# Side-chain swaps in an antibody against Hsp20

The antibody Fv covered a surface made mostly of β-strands on the heat shock protein Hsp20 from Nitrososphaerota, with hydrophobic side chains interspersed among charged ones. All structures and binding outcomes here came from computation, and none was measured.

Target sequence: MTKDQKPQFKAREAEAKNWVYDLIKGDNQFVFVAEVPGPDDKIMVRLIDGILYVRGSGGFSKEVIIEGSNEMQISDFKYRNGVLTLKIN

Starting heavy and light chains: VH: QVQLQQSGPELVKPGVSVKISCKASGYTFTSSTIYWVKQRPGQGLEWIGWIAIRIGKTKYNEKFKGKATLTADTSSSTASMQLSSLTSEDSAVYFCARLPLDESGYWGQGTSVTVSS VL: DIVLTQSPASLAVSLGQRATISCRASESVYRDLGDYLNWYQQKPGQPPKLLIYRASNLASGIPARFSGSGSRTDFTLTINPVEADDVATYYCQQDGFREITFGSGTKLEIK

Here is the predicted structure of the unmutated complex.
């Protein structure tokens, strides 16, 4: 019993030390926010079948399971002050 | 340095099964998906399937359902593919590769499987 | 399934000239703000080597004489100038969807 209720839930902290992300569920969309080492041209993201992959500089590589996102894609990418923001719908 | 090290060549008889391993090092194995590719002599590349390591989710090319089974062992950082009921059509080199976004493109060295009567 | 059609199946190019290889996808490979079409070089007895990722990005350690262009369904790998070390088979590959597919390959020879 580790999952929140279906309408909205915040992302859980990544199990890896010192990596924290937020996942904000909206109406048919998600907003993902996390600290990722830059610069922005070294950041690569993919959403494949509900699995968000995040790669940053220095070998940074993380994945996040986003329930309900299997048919969605990443539609917006912003990176500012070390913080990555993704829109998913 | 990222490395995918595959098990050695296999020479087997028809009808048996073989398991090919792919040991990962130099990165966080559980934050990856490993996919497998078949290449028959002088032929192109065929995708077999992938396994998302952390959750164990798999996806198979329909052609290989019932032929290939993908597994992973996180304690040893090893992805494996079992090929069942081998025939001469299964004689090929098999590769593992890392997904997603690989600027450097990390592939195993390949494992030759020869099925002989 | 997205089908990738490469052309030509083979070509012969003089040293120092331009080689152009085409890959056409049966449907758009655009997803997650990018065209997920990659190019690989393969020599006999070796695994494929990544040249270009996401249509136009040069992979690490690959010389700038390799370049990729195109979007959605139509993609091109260009090698200019062709050198002797470029004798190989070239594959396009898409990895933007749940499934992965490869083109049938293009053999490059020096004439």
């Amino acid at each position: 019993m580790t999952k929140d209720q279906k309408p909205q839930f915040k992302a859980r902290e990544a199990e890896a030390k010192n990596w924290v992300y937020d996942l904000i569920k909206g109406d048919n969309q998600f907003v993902f926010v996390a600290e990722v080492p830059g610069p922005d041209d070294k950041i690569m993201v993919r959403l494949i079948d509900g699995i968000l992959y995040v790669r940053g500089s220095g070998g940074f590589s993380k994945e996040v399971i986003i329930e309900g996102s299997n048919e969605m894609q990443i539609s917006d990418f912003k990176y500012r002050n070390g913080v990555l923001t993704l829109k998913i719908n | 340095q990222v490395q995918l090290q595959q098990s050695g060549p296999e020479l087997v008889k028809p009808g048996v099964s073989v398991k090919i391993s792919c040991k990962a090092s130099g990165y966080t194995f559980t934050s990856s998906t490993i996919y497998w590719v078949k290449q028959r002599p002088g032929q192109g590349l065929e995708w077999i399937g992938w396994i998302a390591i952390r959750i164990g989710k798999t996806k198979y090319n329909e052609k290989f359902k019932g032929k290939a089974t993908l597994t992973a062992d996180t304690s040893s950082s090893t992805a494996s593919m079992q090929l069942s009921s081998l025939t001469s059509e299964d004689s090929a080199v098999y590769f593992c590769a890392r997904l997603p976004l690989d600027e450097s493109g990390y592939w195993g060295q390949g494992t030759s499987v020869t099925v002989s009567s | 399934d997205i089908v990738l059609t490469q052309s030509p199946a083979s070509l012969a190019v003089s040293l120092g000239q331009r080689a152009t290889i085409s890959c056409r996808a049966s449907e758009s490979v655009y997803r997650d703000l990018g065209d997920y079409l990659n190019w690989y070089q393969q020599k006999p007895g070796q695994p494929p080597k990544l040249l270009i990722y996401r249509a136009s990005n040069l992979a690490s350690g690959i010389p700038a004489r390799f370049s990729g262009s195109g979007s959605r369904t139509d993609f091109t790998l260009t090698i200019n100038p062709v050198e002797a070390d470029d004798v190989a088979t070239y594959y396009c590959q898409q990895d933007g969807f749940r499934e992965i597919t490869f083109g049938s390959g293009t053999k490059l020879e020096i004439k």

The heavy chain lay across target Tyr53, Ile51 and Ile65, while light CDR-L1 reached target Arg46 and the stretch from Met72 to Phe77. Numbering runs sequentially along each chain. Each mutant was built on, and compared with, the best design so far, called the reference.

## Light Tyr36Trp

Light Tyr36Trp, in CDR-L1, was predicted to be tolerated, with no real gain. The tyrosine had rested against target Arg46 and hydrogen-bonded to the Val45 backbone. Tryptophan lost that bond but kept Arg46 and reached Met44, perhaps an even trade.

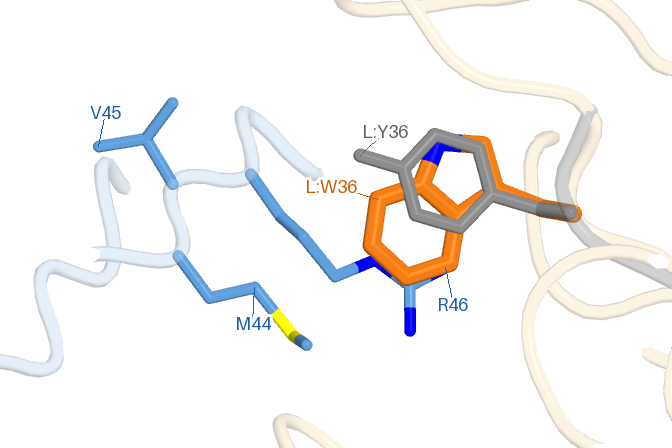
Light Tyr36Trp beside target Met44, Val45 and Arg46, with the old side chain gray, the new one orange and target residues blue. The close-ups each come from a single predicted structure, whose polar contacts are dashed; a bond that most other predictions lack is treated as absent in the text.

## Light Asp32Arg

With light Asp32Arg, the modelled interface deteriorated sharply. This CDR-L1 aspartate had nestled among target Arg46, Leu47 and Ile74, hydrogen-bonding to the backbone of the latter two. The mutant could not be placed reliably, but a long, positive side chain plausibly clashed with a site beside Arg46.

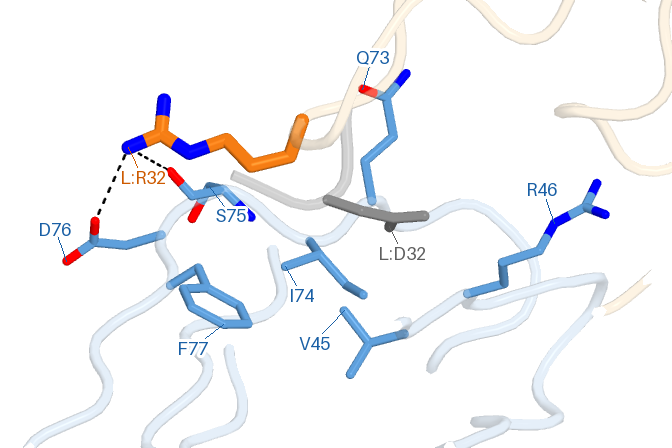
Light Asp32Arg near target Arg46 and Gln73 to Phe77.

## Heavy Thr33Tyr

Heavy Thr33Tyr, in CDR-H1, scored below the reference. Threonine had both touched and hydrogen-bonded to target Tyr53, whereas the bulkier tyrosine leaned on Ile48 instead. The small hydroxyl side chain probably suited Tyr53 better.

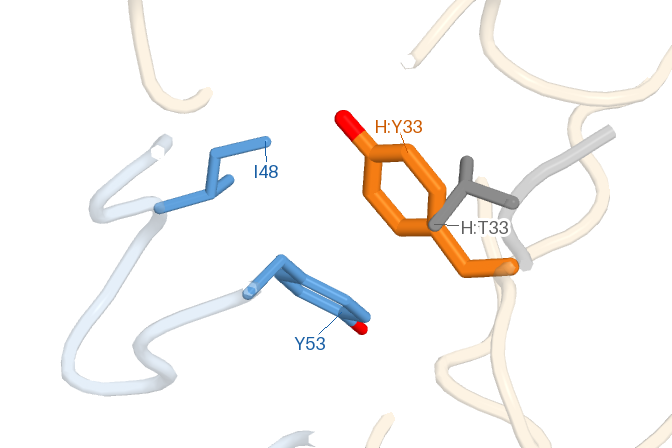
Heavy Thr33Tyr with target Ile48 and Tyr53.

## Light Arg98Ala

Light Arg98Ala, in CDR-L3, was predicted to be advantageous and became the reference. Arginine had formed salt bridges with target Asp49 and Glu71 and a hydrogen bond to the Asn70 backbone; alanine merely touched Asp49. The contacts do not explain the gain, though exposed salt bridges often repay little of the cost of immobilizing a flexible side chain.

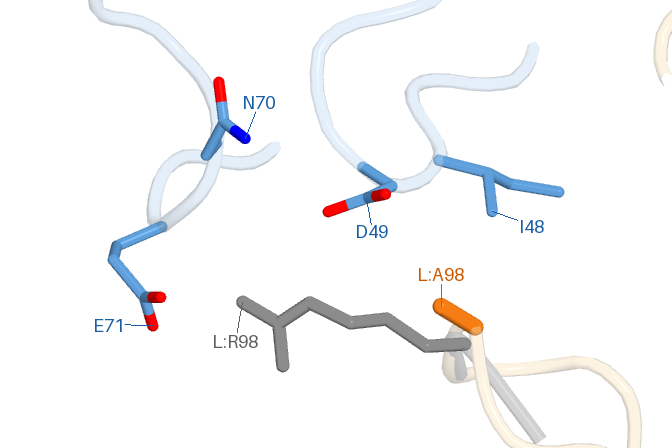
Light Arg98Ala near target Asp49, Asn70 and Glu71.

## Light Asp32Gly

The light Asp32Gly mutant scored far below the reference. Glycine kept the main-chain hydrogen bond to target Gln73 but gave up the bonds to Leu47 and Ile74 and a salt bridge that the aspartate now made with Arg46. Neighbouring light Leu33 also lost contacts. The carboxylate seemed to anchor this loop.

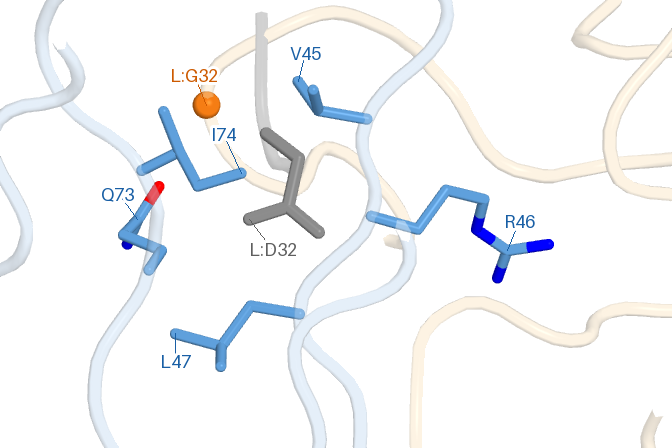
Light Asp32Gly among target Arg46, Leu47, Gln73 and Ile74.

## Heavy Ile55Val with light Arg31Tyr

Together, heavy Ile55Val and light Arg31Tyr were predicted to be severely damaging. In CDR-H2, valine retained target Ile65 but lost Ile51. In CDR-L1, arginine's hydrogen bond to the target Met72 backbone gave way to a tyrosine that only grazed Gln73. This mutant alone could not apportion the blame.

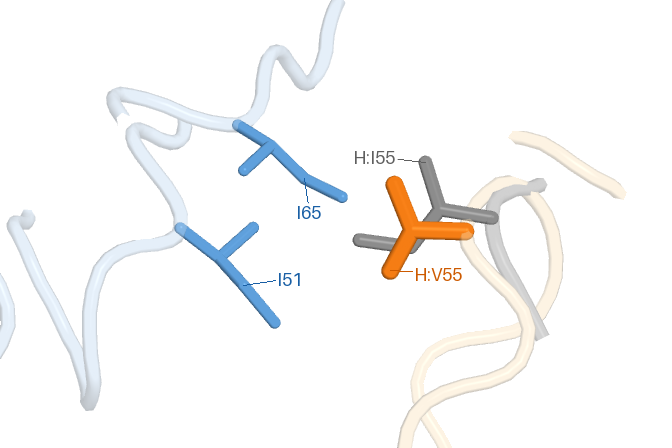
Heavy Ile55Val with target Ile51 and Ile65.

## Heavy Ile55Val alone

On its own, heavy Ile55Val improved the modelled interface and was carried forward. Valine lay against target Ile51 and Ile65 just as isoleucine had, so the contacts offered no clear reason; the shorter side chain may have fitted more comfortably. This implicated light Arg31Tyr, alone or in combination, in the previous loss.

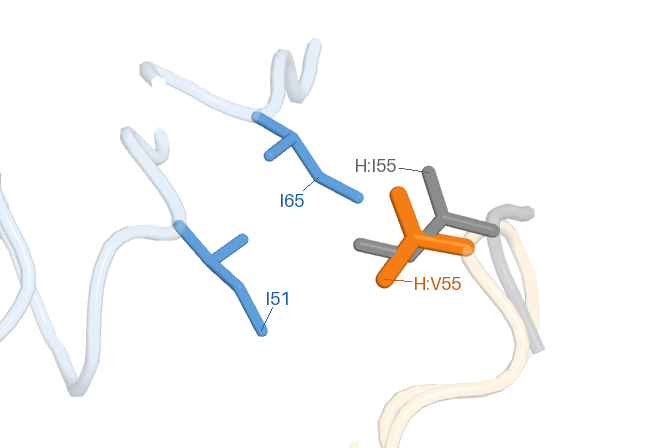
Heavy Ile55Val beside target Ile51 and Ile65.

## Heavy Ser31Asp

Heavy Ser31Asp scored about level with the reference and was not kept. The CDR-H1 main chain still hydrogen-bonded to target Arg55, and aspartate added packing and a hydrogen bond with Ser61. The cost of stripping water from a carboxylate may have cancelled those gains.

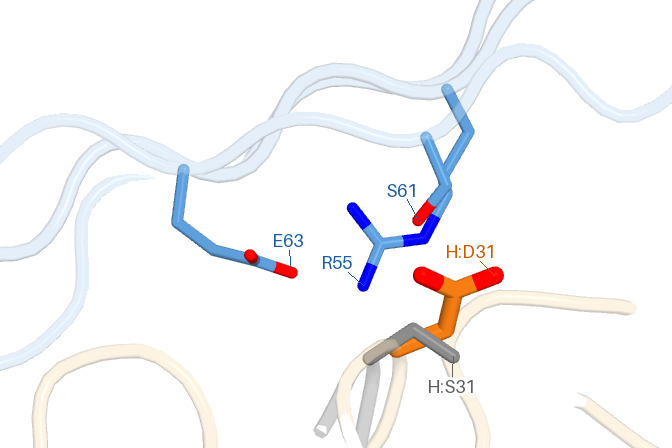
Heavy Ser31Asp near target Arg55, Ser61 and Glu63.

## Heavy Val55Met

The modelled interface deteriorated with heavy Val55Met. Methionine kept target Ile51 and Ile65 and extended to Glu63 and Val64, while heavy Ser31 lost its bond to target Arg55. Despite touching more, the longer side chain may have nudged the heavy chain out of position.

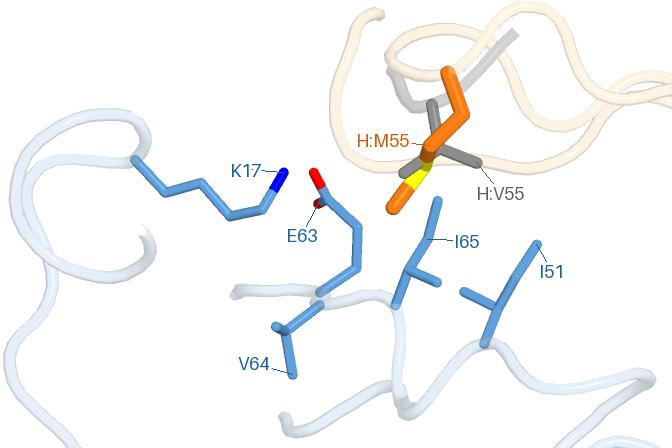
Heavy Val55Met with target Ile51 and Glu63 to Ile65.

## Light Leu33Lys with light Arg54Gln

Pairing light Leu33Lys with light Arg54Gln was predicted to be damaging. Leucine had spanned target Ile74 to Phe77, but lysine touched only Ser75. In CDR-L2, glutamine scarcely reached target Met44, against which arginine had rested. Both swaps reduced packing, and their effects were not separated.

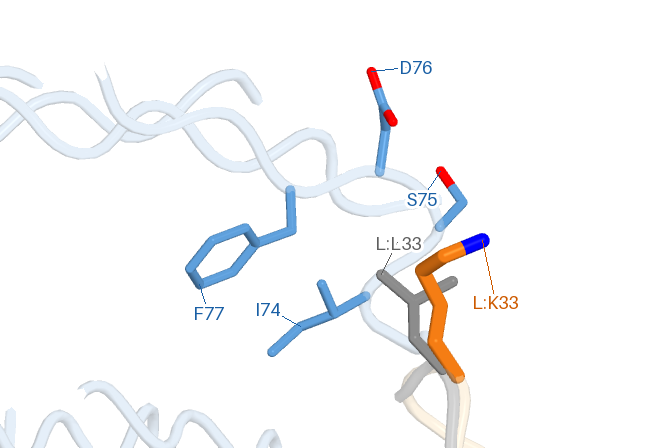
Light Leu33Lys along target Ile74 to Phe77.

## Heavy Leu99Met

Heavy Leu99Met, in CDR-H3, was predicted to be neutral, leaving the reference in place. Leucine had only brushed target Ile48, whereas methionine settled against Ile48 and Tyr53. Why the extra contact brought no benefit was unclear.

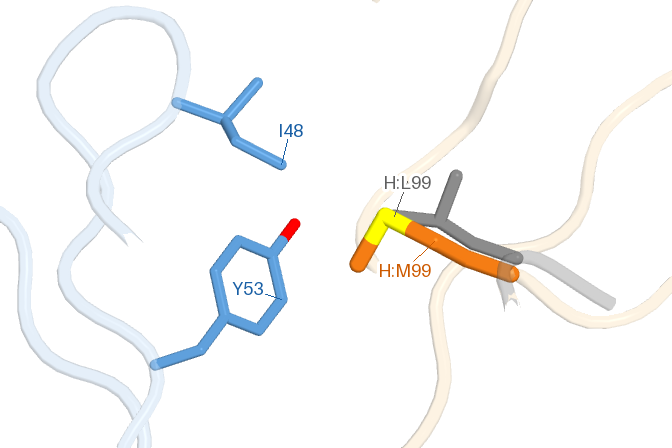
Heavy Leu99Met beside target Ile48 and Tyr53.

## Heavy Pro100Leu with heavy Leu101Trp

The mutant combining heavy Pro100Leu and heavy Leu101Trp scored above the reference and replaced it. Proline had made no lasting contact, but leucine lay against target Arg55 and hydrogen-bonded to it through the main chain. Tryptophan kept its predecessor's contacts with target Arg46 and Tyr53 and added Ile48, which heavy Trp50 now also reached. A broad ring suits such a mix of aliphatic, aromatic and arginine surfaces, although neither CDR-H3 swap was tested alone.

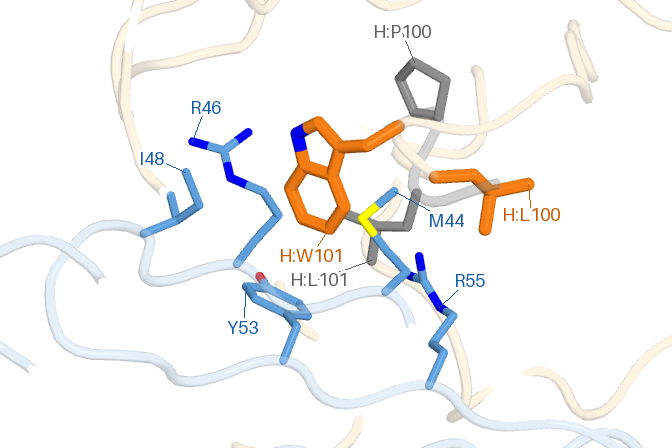
Heavy Pro100Leu and Leu101Trp with target Arg46, Ile48, Tyr53 and Arg55.

## Light Tyr36Leu

Light Tyr36Leu scored below the reference. Leucine still touched target Arg46, but heavy Lys59 lost its salt bridge to target Asp49, and heavy Leu100 its bond to target Arg55. Since tryptophan had been tolerated, an aromatic face against Arg46 probably mattered.

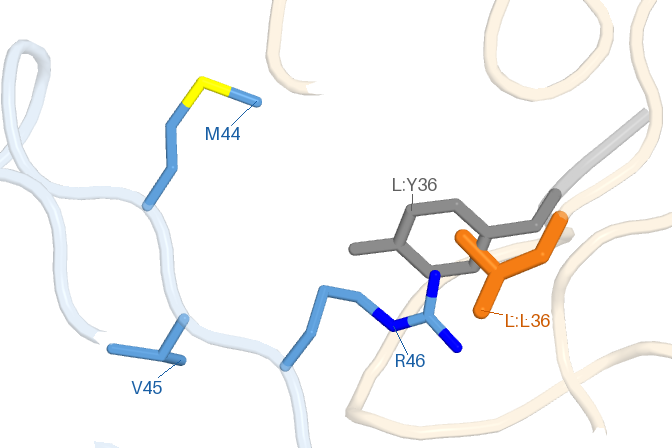
Light Tyr36Leu near target Met44, Val45 and Arg46.

## Heavy Val55Thr

Heavy Val55Thr left the modelled interface about as good as before and was not adopted. Threonine, similar in shape but polar, lost target Ile65 and only skimmed Ile51. Given the isoleucine and methionine results, compactness appeared to count for more here than hydrophobicity.

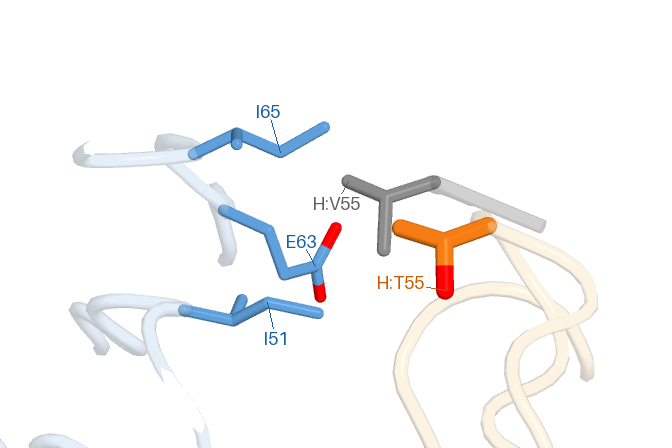
Heavy Val55Thr with target Ile51, Glu63 and Ile65.

## Heavy Thr33Ile with light Tyr36Pro

With heavy Thr33Ile and light Tyr36Pro, the modelled interface deteriorated greatly. Isoleucine packed against target Ile48 and Tyr53 but could not hydrogen-bond to the latter, and proline lost hold of target Arg46. Both losses echoed earlier mutants, so either could have contributed.

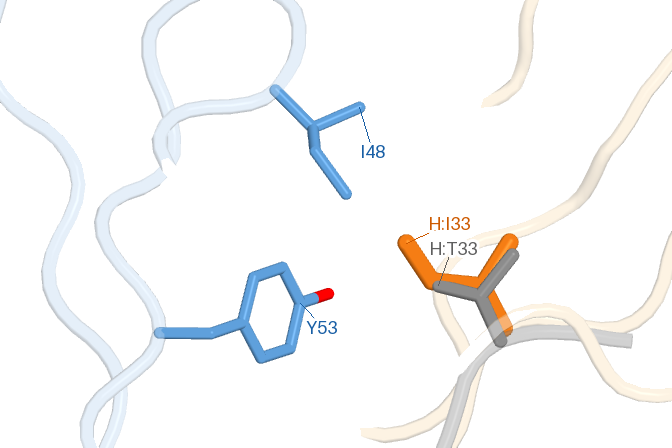
Heavy Thr33Ile beside target Ile48 and Tyr53.

## What this surface asks of a binder

The best design carried light Arg98Ala and heavy Ile55Val, Pro100Leu and Leu101Trp. It scored far above the start, with a confidently predicted interface.

Final heavy and light chains: VH: QVQLQQSGPELVKPGVSVKISCKASGYTFTSSTIYWVKQRPGQGLEWIGWIAIRVGKTKYNEKFKGKATLTADTSSSTASMQLSSLTSEDSAVYFCARLLWDESGYWGQGTSVTVSS VL: DIVLTQSPASLAVSLGQRATISCRASESVYRDLGDYLNWYQQKPGQPPKLLIYRASNLASGIPARFSGSGSRTDFTLTINPVEADDVATYYCQQDGFAEITFGSGTKLEIK

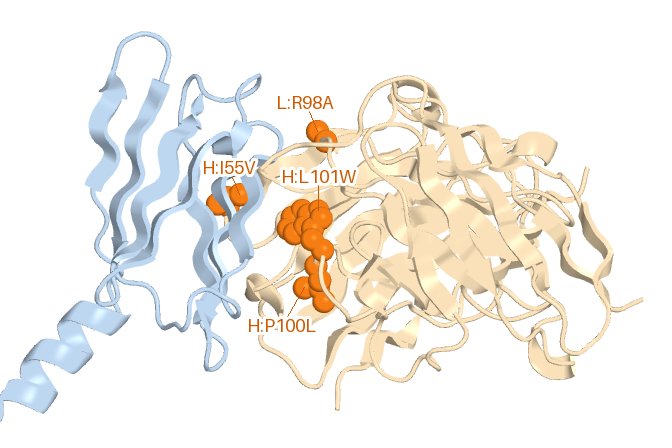
The final complex, with the target pale blue, the binder pale orange and side chains differing from the start as orange spheres.

On the light chain, the predictions favored Asp32 bonded to target Arg46 and the nearby backbone, with an aromatic residue at 36 and alanine over arginine at 98. Less directly, they supported keeping Arg31 by target Met72 and Leu33 along target Ser75 to Phe77.

On the heavy chain, they favored the small hydroxyl of Thr33 at target Tyr53, a compact residue at 55 facing target Ile51 and Ile65, and the Leu100 and Trp101 pair covering target Arg46, Ile48, Tyr53 and Arg55. Heavy Arg54, Lys57 and Lys59 supplied salt bridges to target Glu63 and Asp49 but were never varied.

The predictions argued against reversing or removing the charge at light 32, losing the ring at light 36, and adding bulk at heavy 33 or 55. Extra contacts alone did not guarantee better predicted binding.